# An antibody interface with an MmcQ/YjbR family protein

The starting design was an antibody Fv, a pair of heavy-chain and light-chain variable domains, set against an MmcQ/YjbR family DNA-binding protein from Paenibacillus ginsengarvi. All structures and outcomes described here were computed, and none was measured.

Target: MNSETVGLLQPFKEVKGLAITINDVRQIALSLPKTDEVEHWDKPSFRVNGKIYAVVQKDGVSVTVKTTREEREALTTFEPEIYSVPTNFQRLHYMIVNTERIRKDDFRSVLVRAWRLVASKHIVKTYDEQRSK

Starting design: VH: EVQLVESGGGLVQPGRSLRLSCAASGFTISKYAFHWVRQAPGKGLEWVSGILVPIGLIDYADSVKGRFTISRDNAKNSLYLQMNSLRAEDTALYYCAKRRPKKGGPPKDGDYWGQGTLVTVSS VL: DIQMTQSPSSLSASVGDRVTITCRASQSIFSDLNWFQHKPGKAPKLLIYGASTLQSGVPSRFSGSGSGTDFTLTISSLQPEDFATYYCQQYDSVTVWTFGQGTKLEIK

Folding the sequences together gives this model.
């Protein structure tokens, strides 16, 4: 009874721009001063002077970001569906961001804060001056 | 016991400025999120601004962006709302509110509201 | 920005009635929805959080349901003290809230 012409599988991921893609991560990160993209164990990573501030995980929806203990405590308390800390991160200054749950503007803010933690004070000051003219 | 007390409201002319304060007691603000909410006469509740204090993450409603500034002073255990370029439509009762964490915790982690401070913007 | 549309804007009901108020978000907020009761001269009072969890001290005649974009507050047997304005409010971001327009509930 169903006479359906189904060529290829439907995409499982929304294409209309609500989901944050790897390209979205790249565009945001590479817009930040002195950011380099370097492959890290077959995953895109974003760095300033070799210091990692973001890594796109193999699942394509988790992004590891540099953070502080205070920030990740606050964010995991208030937004546990978005931010998490795996057991193996307990002594590290990173957290996992769920890109399927976070708004794009909030994600941009997270990446900028991660970048601030690894960029030099001079670079950060110059960046801030350009935004507050 | 947890308490939020707003102050600094009053009568002010259009184009002028006013600073509201929200003093917290019974807990320290340093770990929490807070919001300013207003209600104009005969109108509903309108969100104005929010802050996640531990990291200074801030957002504003479009209607006040560029004119209002939310801030905190952890040493005084207080939040502030600096209101510049005031307009008649800013006339409202202004509440300070604490947002509960989604993880929950001790009773101090609940939602709390002050009783409000009245701002009247009139010639 | 997320918009919250609340319906109806007002209603009148009698003591003992079942009252239903609805709220729709312009995009999914999952279950990040509060219901508040607001009476003149008082601060807003949290009734329901997480779309369906009853706040401590709130009578069991209040209940909430829904997820995603469509949400409902129900009062199963209206009492005289329930006349108030009711608001839904999204908290999907830690720093941004959005309120519905409110529903004024008047007791006949």
């Amino acid at each position: 009874m169903n006479s359906e012409t189904v060529g290829l599988l439907q995409p499982f991921k929304e294409v209309k721009g609500l989901a944050i893609t790897i390209n979205d991560v790249r565009q945001i990160a590479l817009s930040l001063p002195k950011t380099d993209e370097v492959e890290h164990w077959d995953k895109p990573s974003f760095r300033v002077n070799g210091k990692i501030y973001a890594v796109v995980q193999k699942d394509g929806v988790s992004v590891t970001v540099k953070t502080t203990r205070e920030e990740r405590e606050a964010l995991t308390t208030f937004e546990p569906e978005i931010y998490s800390v795996p057991t193996n991160f307990q002594r590290l200054h990173y957290m996992i961001v769920n890109t399927e749950r976070i708004r794009k503007d909030d994600f941009r803010s997270v990446l900028v804060r991660a970048w601030r933690l690894v960029a030099s004070k001079h670079i950060v000051k110059t960046y801030d001056e350009q935004r507050s003219k | 016991e947890v308490q939020l007390v707003e102050s600094g409201g009053g009568l002010v002319q259009p184009g002028r400025s006013l600073r509201l304060s929200c003093a917290a007691s019974g807990f320290t603000i340093s770990k929490y999120a807070f919001h300013w909410v207003r209600q104009a006469p005969g109108k509903g509740l309108e969100w104005v601004s929010g802050i996640l204090v531990p990291i200074g993450l801030i957002d504003y409603a479009d209607s006040v962006k560029g004119r209002f500034t939310i801030s905190r002073d952890n040493a005084k255990n207080s939040l502030y709302l600096q209101m510049n370029s005031l307009r008649a439509e800013d006339t409202a009762l202004y509440y300070c509110a604490k947002r509960r964490p989604k993880k929950g915790g001790p009773p101090k982690d609940g939602d709390y509201w002050g009783q409000g401070t009245l701002v009247t913007v009139s010639s | 920005d997320i918009q919250m549309t609340q319906s109806p804007s007002s209603l009148s009901a009698s003591v003992g009635d079942r009252v239903t108020i609805t709220c729709r978000a312009s995009q999914s907020i999952f279950s990040d929805l509060n219901w508040f009761q607001h009476k003149p001269g008082k601060a807003p009072k949290l009734l329901i959080y997480g779309a369906s969890t009853l706040q401590s001290g709130v009578p069991s005649r209040f209940s909430g349901s829904g997820s995603g974009t469509d949400f409902t507050l129900t009062i199963s047997s209206l009492q005289p003290e329930d006349f108030a304005t009711y608001y839904c409010q999204q908290y999907d971001s830690v720093t941004v809230w959005t309120f519905g327009q409110g529903t004024k509930l008047e007791i006949k």

Residues are numbered sequentially along each chain, not by an antibody convention.

The Fv sat over a target helix and the loop following it. Heavy-chain Tyr32, Ala33, Leu52, Arg99, Pro101 and Lys102, together with light-chain Val94, surrounded the target's Phe78. Heavy-chain Arg99 and Lys102 formed salt bridges with target Glu79, while heavy-chain Lys102 and Lys103 made backbone hydrogen bonds with target Thr77. Light-chain Phe30 rested against target Arg101.

Each trial applied one or more swaps to the reference, meaning the best design up to that point.

## Heavy-chain loops at the target helix

Heavy-chain L52V was predicted to be strongly unfavorable. Leu52, in CDR-H2, had packed against target Phe78, and with valine the complex could not be modelled reliably. Valine is shorter and branches nearer the backbone, so it may have failed to reach the ring, although no dependable structure was available to show this.

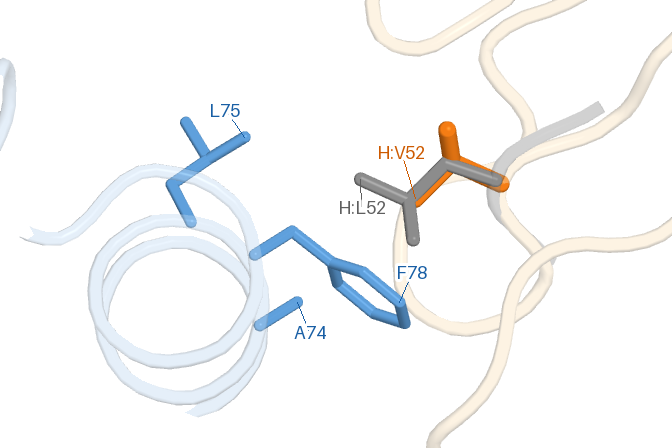
Heavy-chain L52V is shown near Ala74, Leu75 and Phe78, with the old side chain gray, the new one orange and target residues blue. These views use one predicted model apiece and draw its polar contacts as dashes; only those that persist from model to model count as bonds in the text.

Against the reference, the heavy-chain I55N + P101L variant lost heavily on predicted affinity. Ile55 of CDR-H2 had lain against target Glu71 and Leu75, and Pro101 of CDR-H3 against target Thr77 and Phe78. The variant gave no trustworthy binding arrangement. Asparagine made a nonpolar contact polar, and leucine removed proline's backbone constraint. Either could have been responsible.

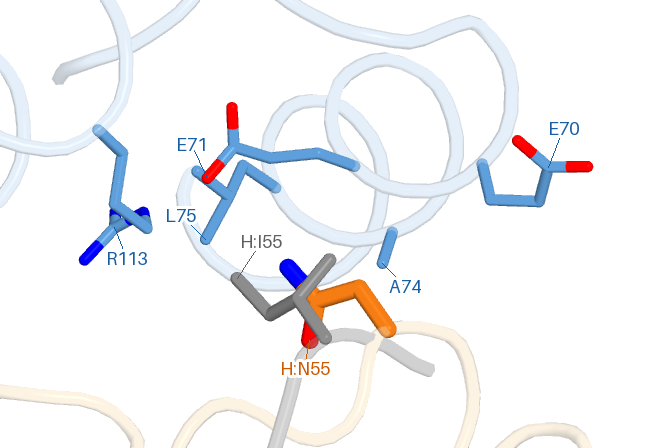
Heavy-chain I55N is shown with target Glu70, Glu71, Ala74, Leu75 and Arg113.

Heavy-chain A33M neither helped nor hurt modelled binding. Methionine touched target Phe78 from CDR-H1, as alanine had. Light-chain Ile2 and Gln27 gained contacts with target Arg103, but several heavy-chain contacts disappeared, including the backbone hydrogen bond from Lys102 to target Thr77. The gains and losses may have cancelled, and the starting design remained the reference.

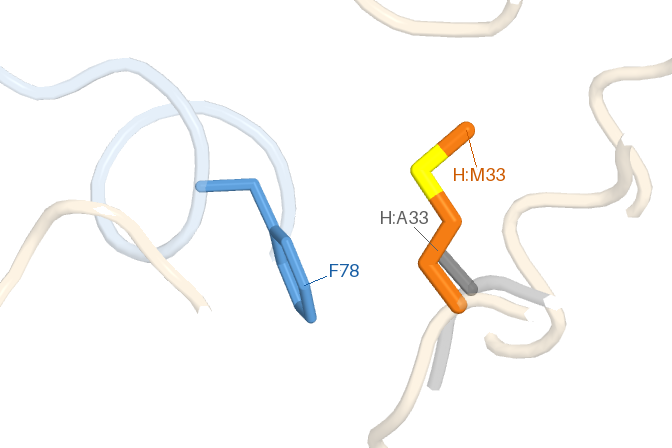
Heavy-chain A33M is shown beside target Phe78.

## The light-chain edge

Light-chain D92L was predicted to improve binding. Asp92, in CDR-L3, had only grazed target Glu79, whereas leucine packed against Leu18 on another target helix. Exchanging a charged group for a hydrophobic contact plausibly outweighed the accompanying loss of packing between heavy-chain Arg99 and target Phe78. This variant became the reference.

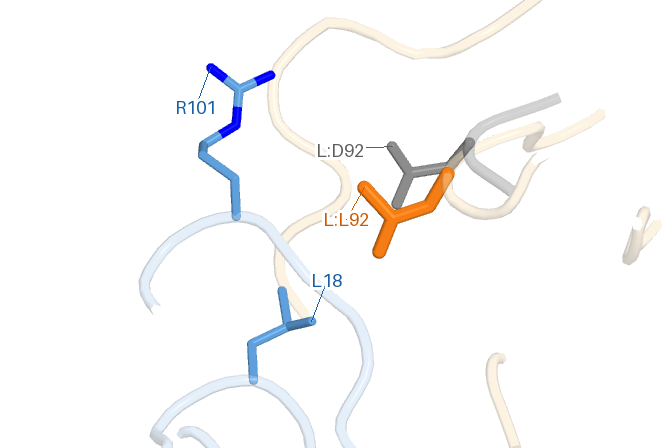
Light-chain D92L is shown with target Leu18 and Arg101.

With heavy-chain R100K + light-chain F30V, the modelled interface was likely worse than that of the reference. Heavy-chain residue 100 only brushed target Phe78, whether arginine or lysine. In CDR-L1, Phe30 had spanned target Leu18 and Arg101, but valine reached only Arg101. Heavy-chain Tyr32 also lost contact with target Phe78. Reduced nonpolar packing was a reasonable explanation, though the pair did not isolate either swap.

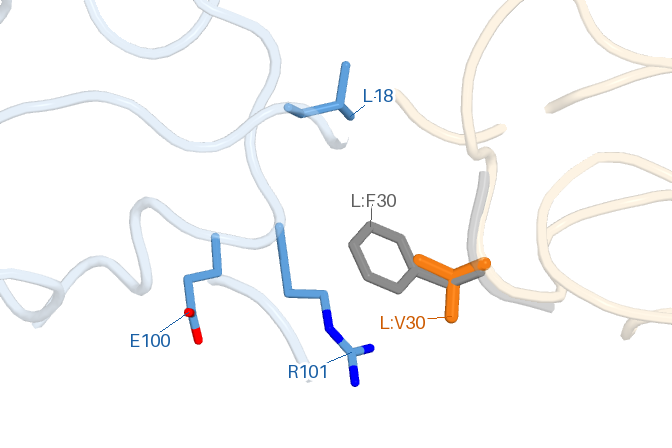
Light-chain F30V is shown with target Leu18, Glu100 and Arg101.

Light-chain S31D had essentially no predicted effect. Ser31 of CDR-L1 had made no lasting target contact. Aspartate brought a negative charge near target Glu81, while neighbouring light-chain Asp32 gained a salt bridge with target Arg101. Repulsion and attraction may have balanced, and the swap was not kept.

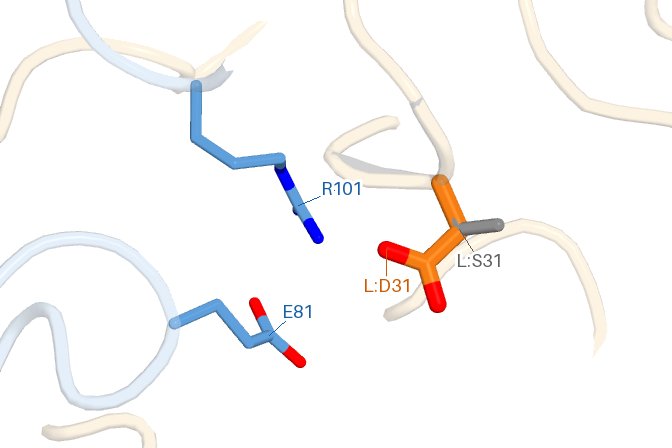
Light-chain S31D is shown near target Glu81 and Arg101, with the old binder overlaid on the new pose.

## CDR-L3 and nearby loops

The heavy-chain L57Y + light-chain V94L variant fell far behind the reference in predicted affinity. In CDR-H2, tyrosine packed against target Arg113, which Leu57 had only skimmed in the reference. In CDR-L3, leucine preserved Val94's packing on target Phe78 and Glu79 but lost its backbone hydrogen bond to Glu79. Heavy-chain Lys103 gained contact with target Pro80, while heavy-chain Lys102 came near the similarly charged target Arg101. The larger side chains may have disturbed the fit, but neither could be blamed alone.

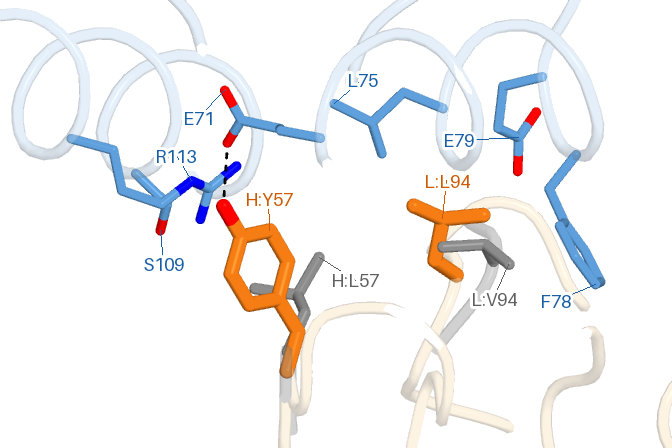
Light-chain V94L and heavy-chain L57Y are shown with target Glu71, Leu75, Phe78, Glu79, Ser109 and Arg113.

Light-chain V94H left modelled binding about unchanged. Histidine gave up the packing on target Phe78 and the backbone bond to Glu79, but still touched Glu79 and formed hydrogen bonds with target Tyr83 and Asp106. Nearby, light-chain Ser93 switched its hydrogen bond from target Asp106 to Arg103. The backbone bond to Glu79 thus seemed dispensable when other interactions replaced it. Valine was retained.

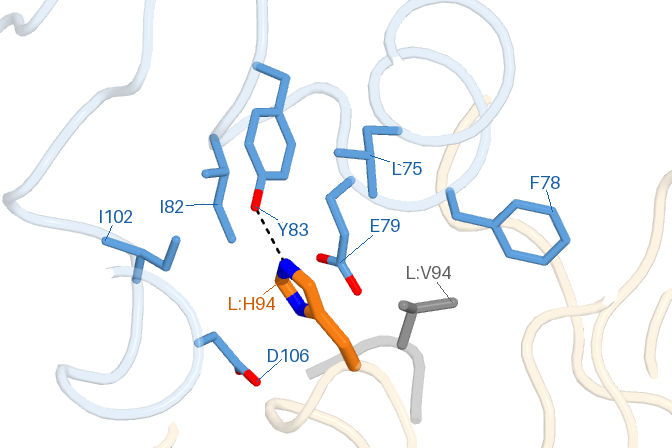
Light-chain V94H is shown among target Leu75, Phe78, Glu79, Ile82, Tyr83, Ile102 and Asp106.

Light-chain S28N probably made no difference to predicted binding. Serine in CDR-L1 had grazed target Leu18, and asparagine grazed target Val15 instead. Exchanging small polar residues at so peripheral a position apparently changed little, and the reference stood.

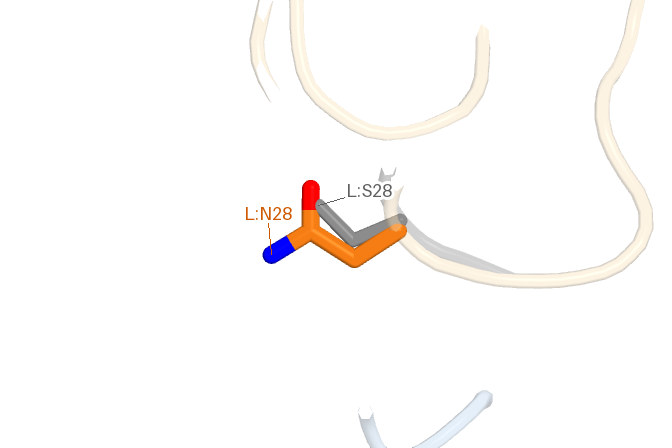
Light-chain S28N is shown with the old binder overlaid on the new pose and no target residue close enough to draw.

With light-chain S93E, the computed interface was likely far worse than that of the reference. Ser93 of CDR-L3 had packed against target Arg103 and hydrogen-bonded to target Asp106. Glutamate formed a salt bridge with Arg103, but replaced the bond to Asp106 with a close approach of negative charges. Between oppositely charged target residues, a small neutral hydroxyl seemed the better fit.

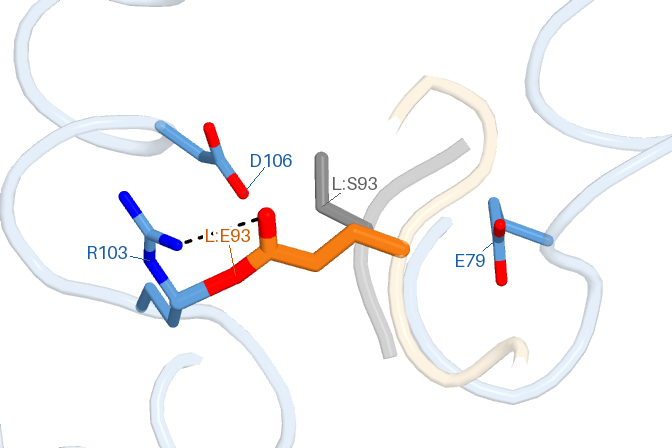
Light-chain S93E is shown with target Glu79, Arg103 and Asp106.

## CDR-L1 and the heavy-chain loops

Light-chain F30D was strongly unfavorable in the prediction. Aspartate made a salt bridge with target Arg101, but the ring's packing against both Arg101 and target Leu18 was gone. Together with the earlier valine variant, this suggested that the position needed a broad nonpolar surface, which an exposed ion pair could not replace.

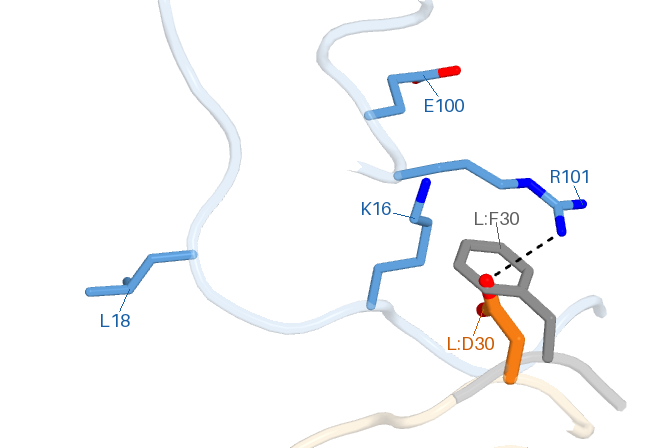
Light-chain F30D is shown with target Lys16, Leu18, Glu100 and Arg101.

Against the reference, light-chain D32N won on predicted affinity. Asp32 of CDR-L1 had sat near target Glu79 and Glu81, whereas asparagine made no persistent target contact. Because the amide is similar in size but uncharged, relief of repulsion was the likely benefit. The swap joined light-chain D92L in the new reference.

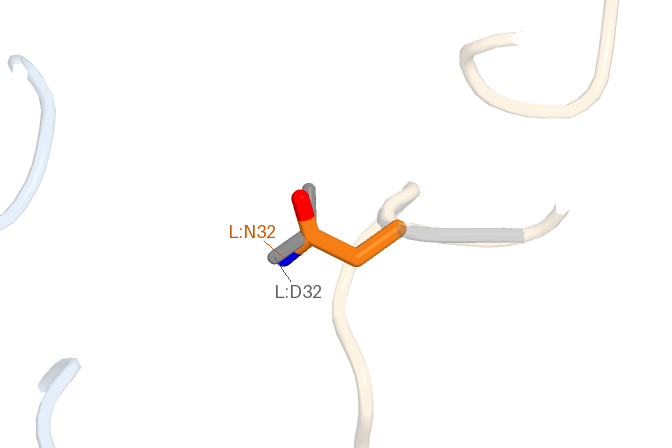
Light-chain D32N is shown with the old binder overlaid on the new pose and no target residue near enough to draw.

Heavy-chain P106G + light-chain S31N helped modelled binding. Neither proline nor glycine at this CDR-H3 position held a target contact, and light-chain Asn31 only brushed target Glu81. The clearer changes lay elsewhere in CDR-H3: Lys102 gained a salt bridge with target Glu81 while losing packing on Glu79, and Lys103 settled against target Pro80. Glycine may have let the loop adjust, but the swaps were not tested separately. Both were carried forward.

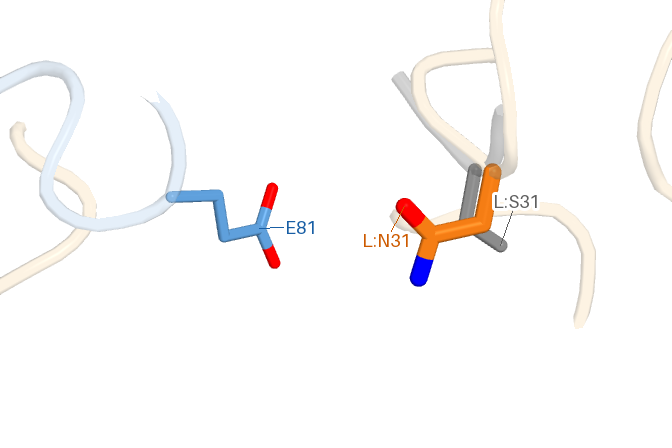
Light-chain S31N is shown beside target Glu81.

Heavy-chain A33V probably left computed binding unchanged. Valine, like alanine, packed against target Phe78. Small packing gains elsewhere, including heavy-chain Leu52 against target Ala74, came with the loss of heavy-chain Ile55's contact with target Leu75. As with methionine, extra bulk brought no evident advantage, and alanine stayed.

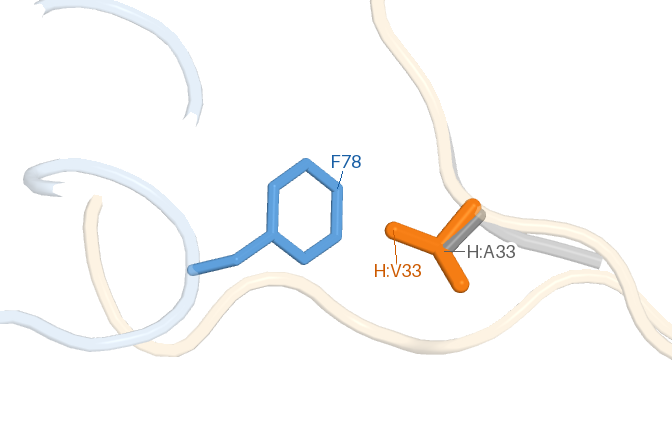
Heavy-chain A33V is shown beside target Phe78.

## The assembled interface

The best design combined light-chain S31N + D32N + D92L with heavy-chain P106G. Its predicted binding was far better than that of the starting design, and its interface was modelled with confidence.

Final design: VH: EVQLVESGGGLVQPGRSLRLSCAASGFTISKYAFHWVRQAPGKGLEWVSGILVPIGLIDYADSVKGRFTISRDNAKNSLYLQMNSLRAEDTALYYCAKRRPKKGGGPKDGDYWGQGTLVTVSS VL: DIQMTQSPSSLSASVGDRVTITCRASQSIFNNLNWFQHKPGKAPKLLIYGASTLQSGVPSRFSGSGSGTDFTLTISSLQPEDFATYYCQQYLSVTVWTFGQGTKLEIK

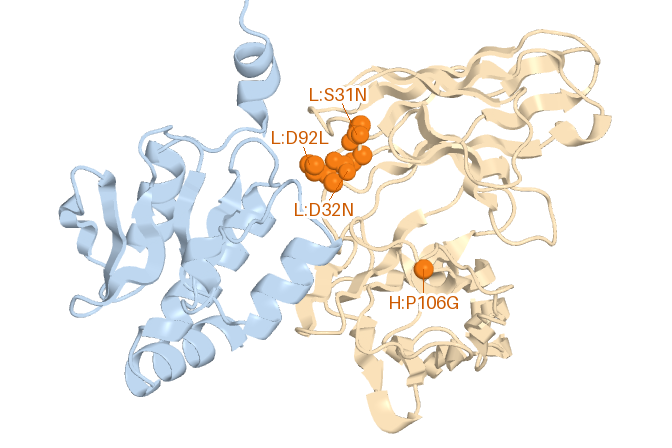
The whole final complex is shown with the target pale blue, the binder pale orange and side chains differing from the start as orange spheres.

## What the target wants from a binder

The predictions favored a close nonpolar fit around target Phe78. Heavy-chain position 52 preferred leucine to valine, while position 33 accepted alanine, valine or methionine. Heavy-chain Ile55 and Pro101 appeared worth preserving, although they were only changed together. Target Leu18 offered another hydrophobic patch, suited to leucine at light-chain position 92 and an aromatic ring at light-chain position 30.

Along the target loop containing Glu79 and Glu81, the favored design carried positive heavy-chain Arg99 and Lys102 and a neutral residue at light-chain position 32. Small, polar light-chain Ser93 suited the space between target Arg103 and Asp106, and light-chain position 94 accepted valine or histidine.

The predictions argued against trimming the nonpolar side chains that reached target Phe78 and Leu18, and against gaining a salt bridge at the cost of packing or of bringing like charges together.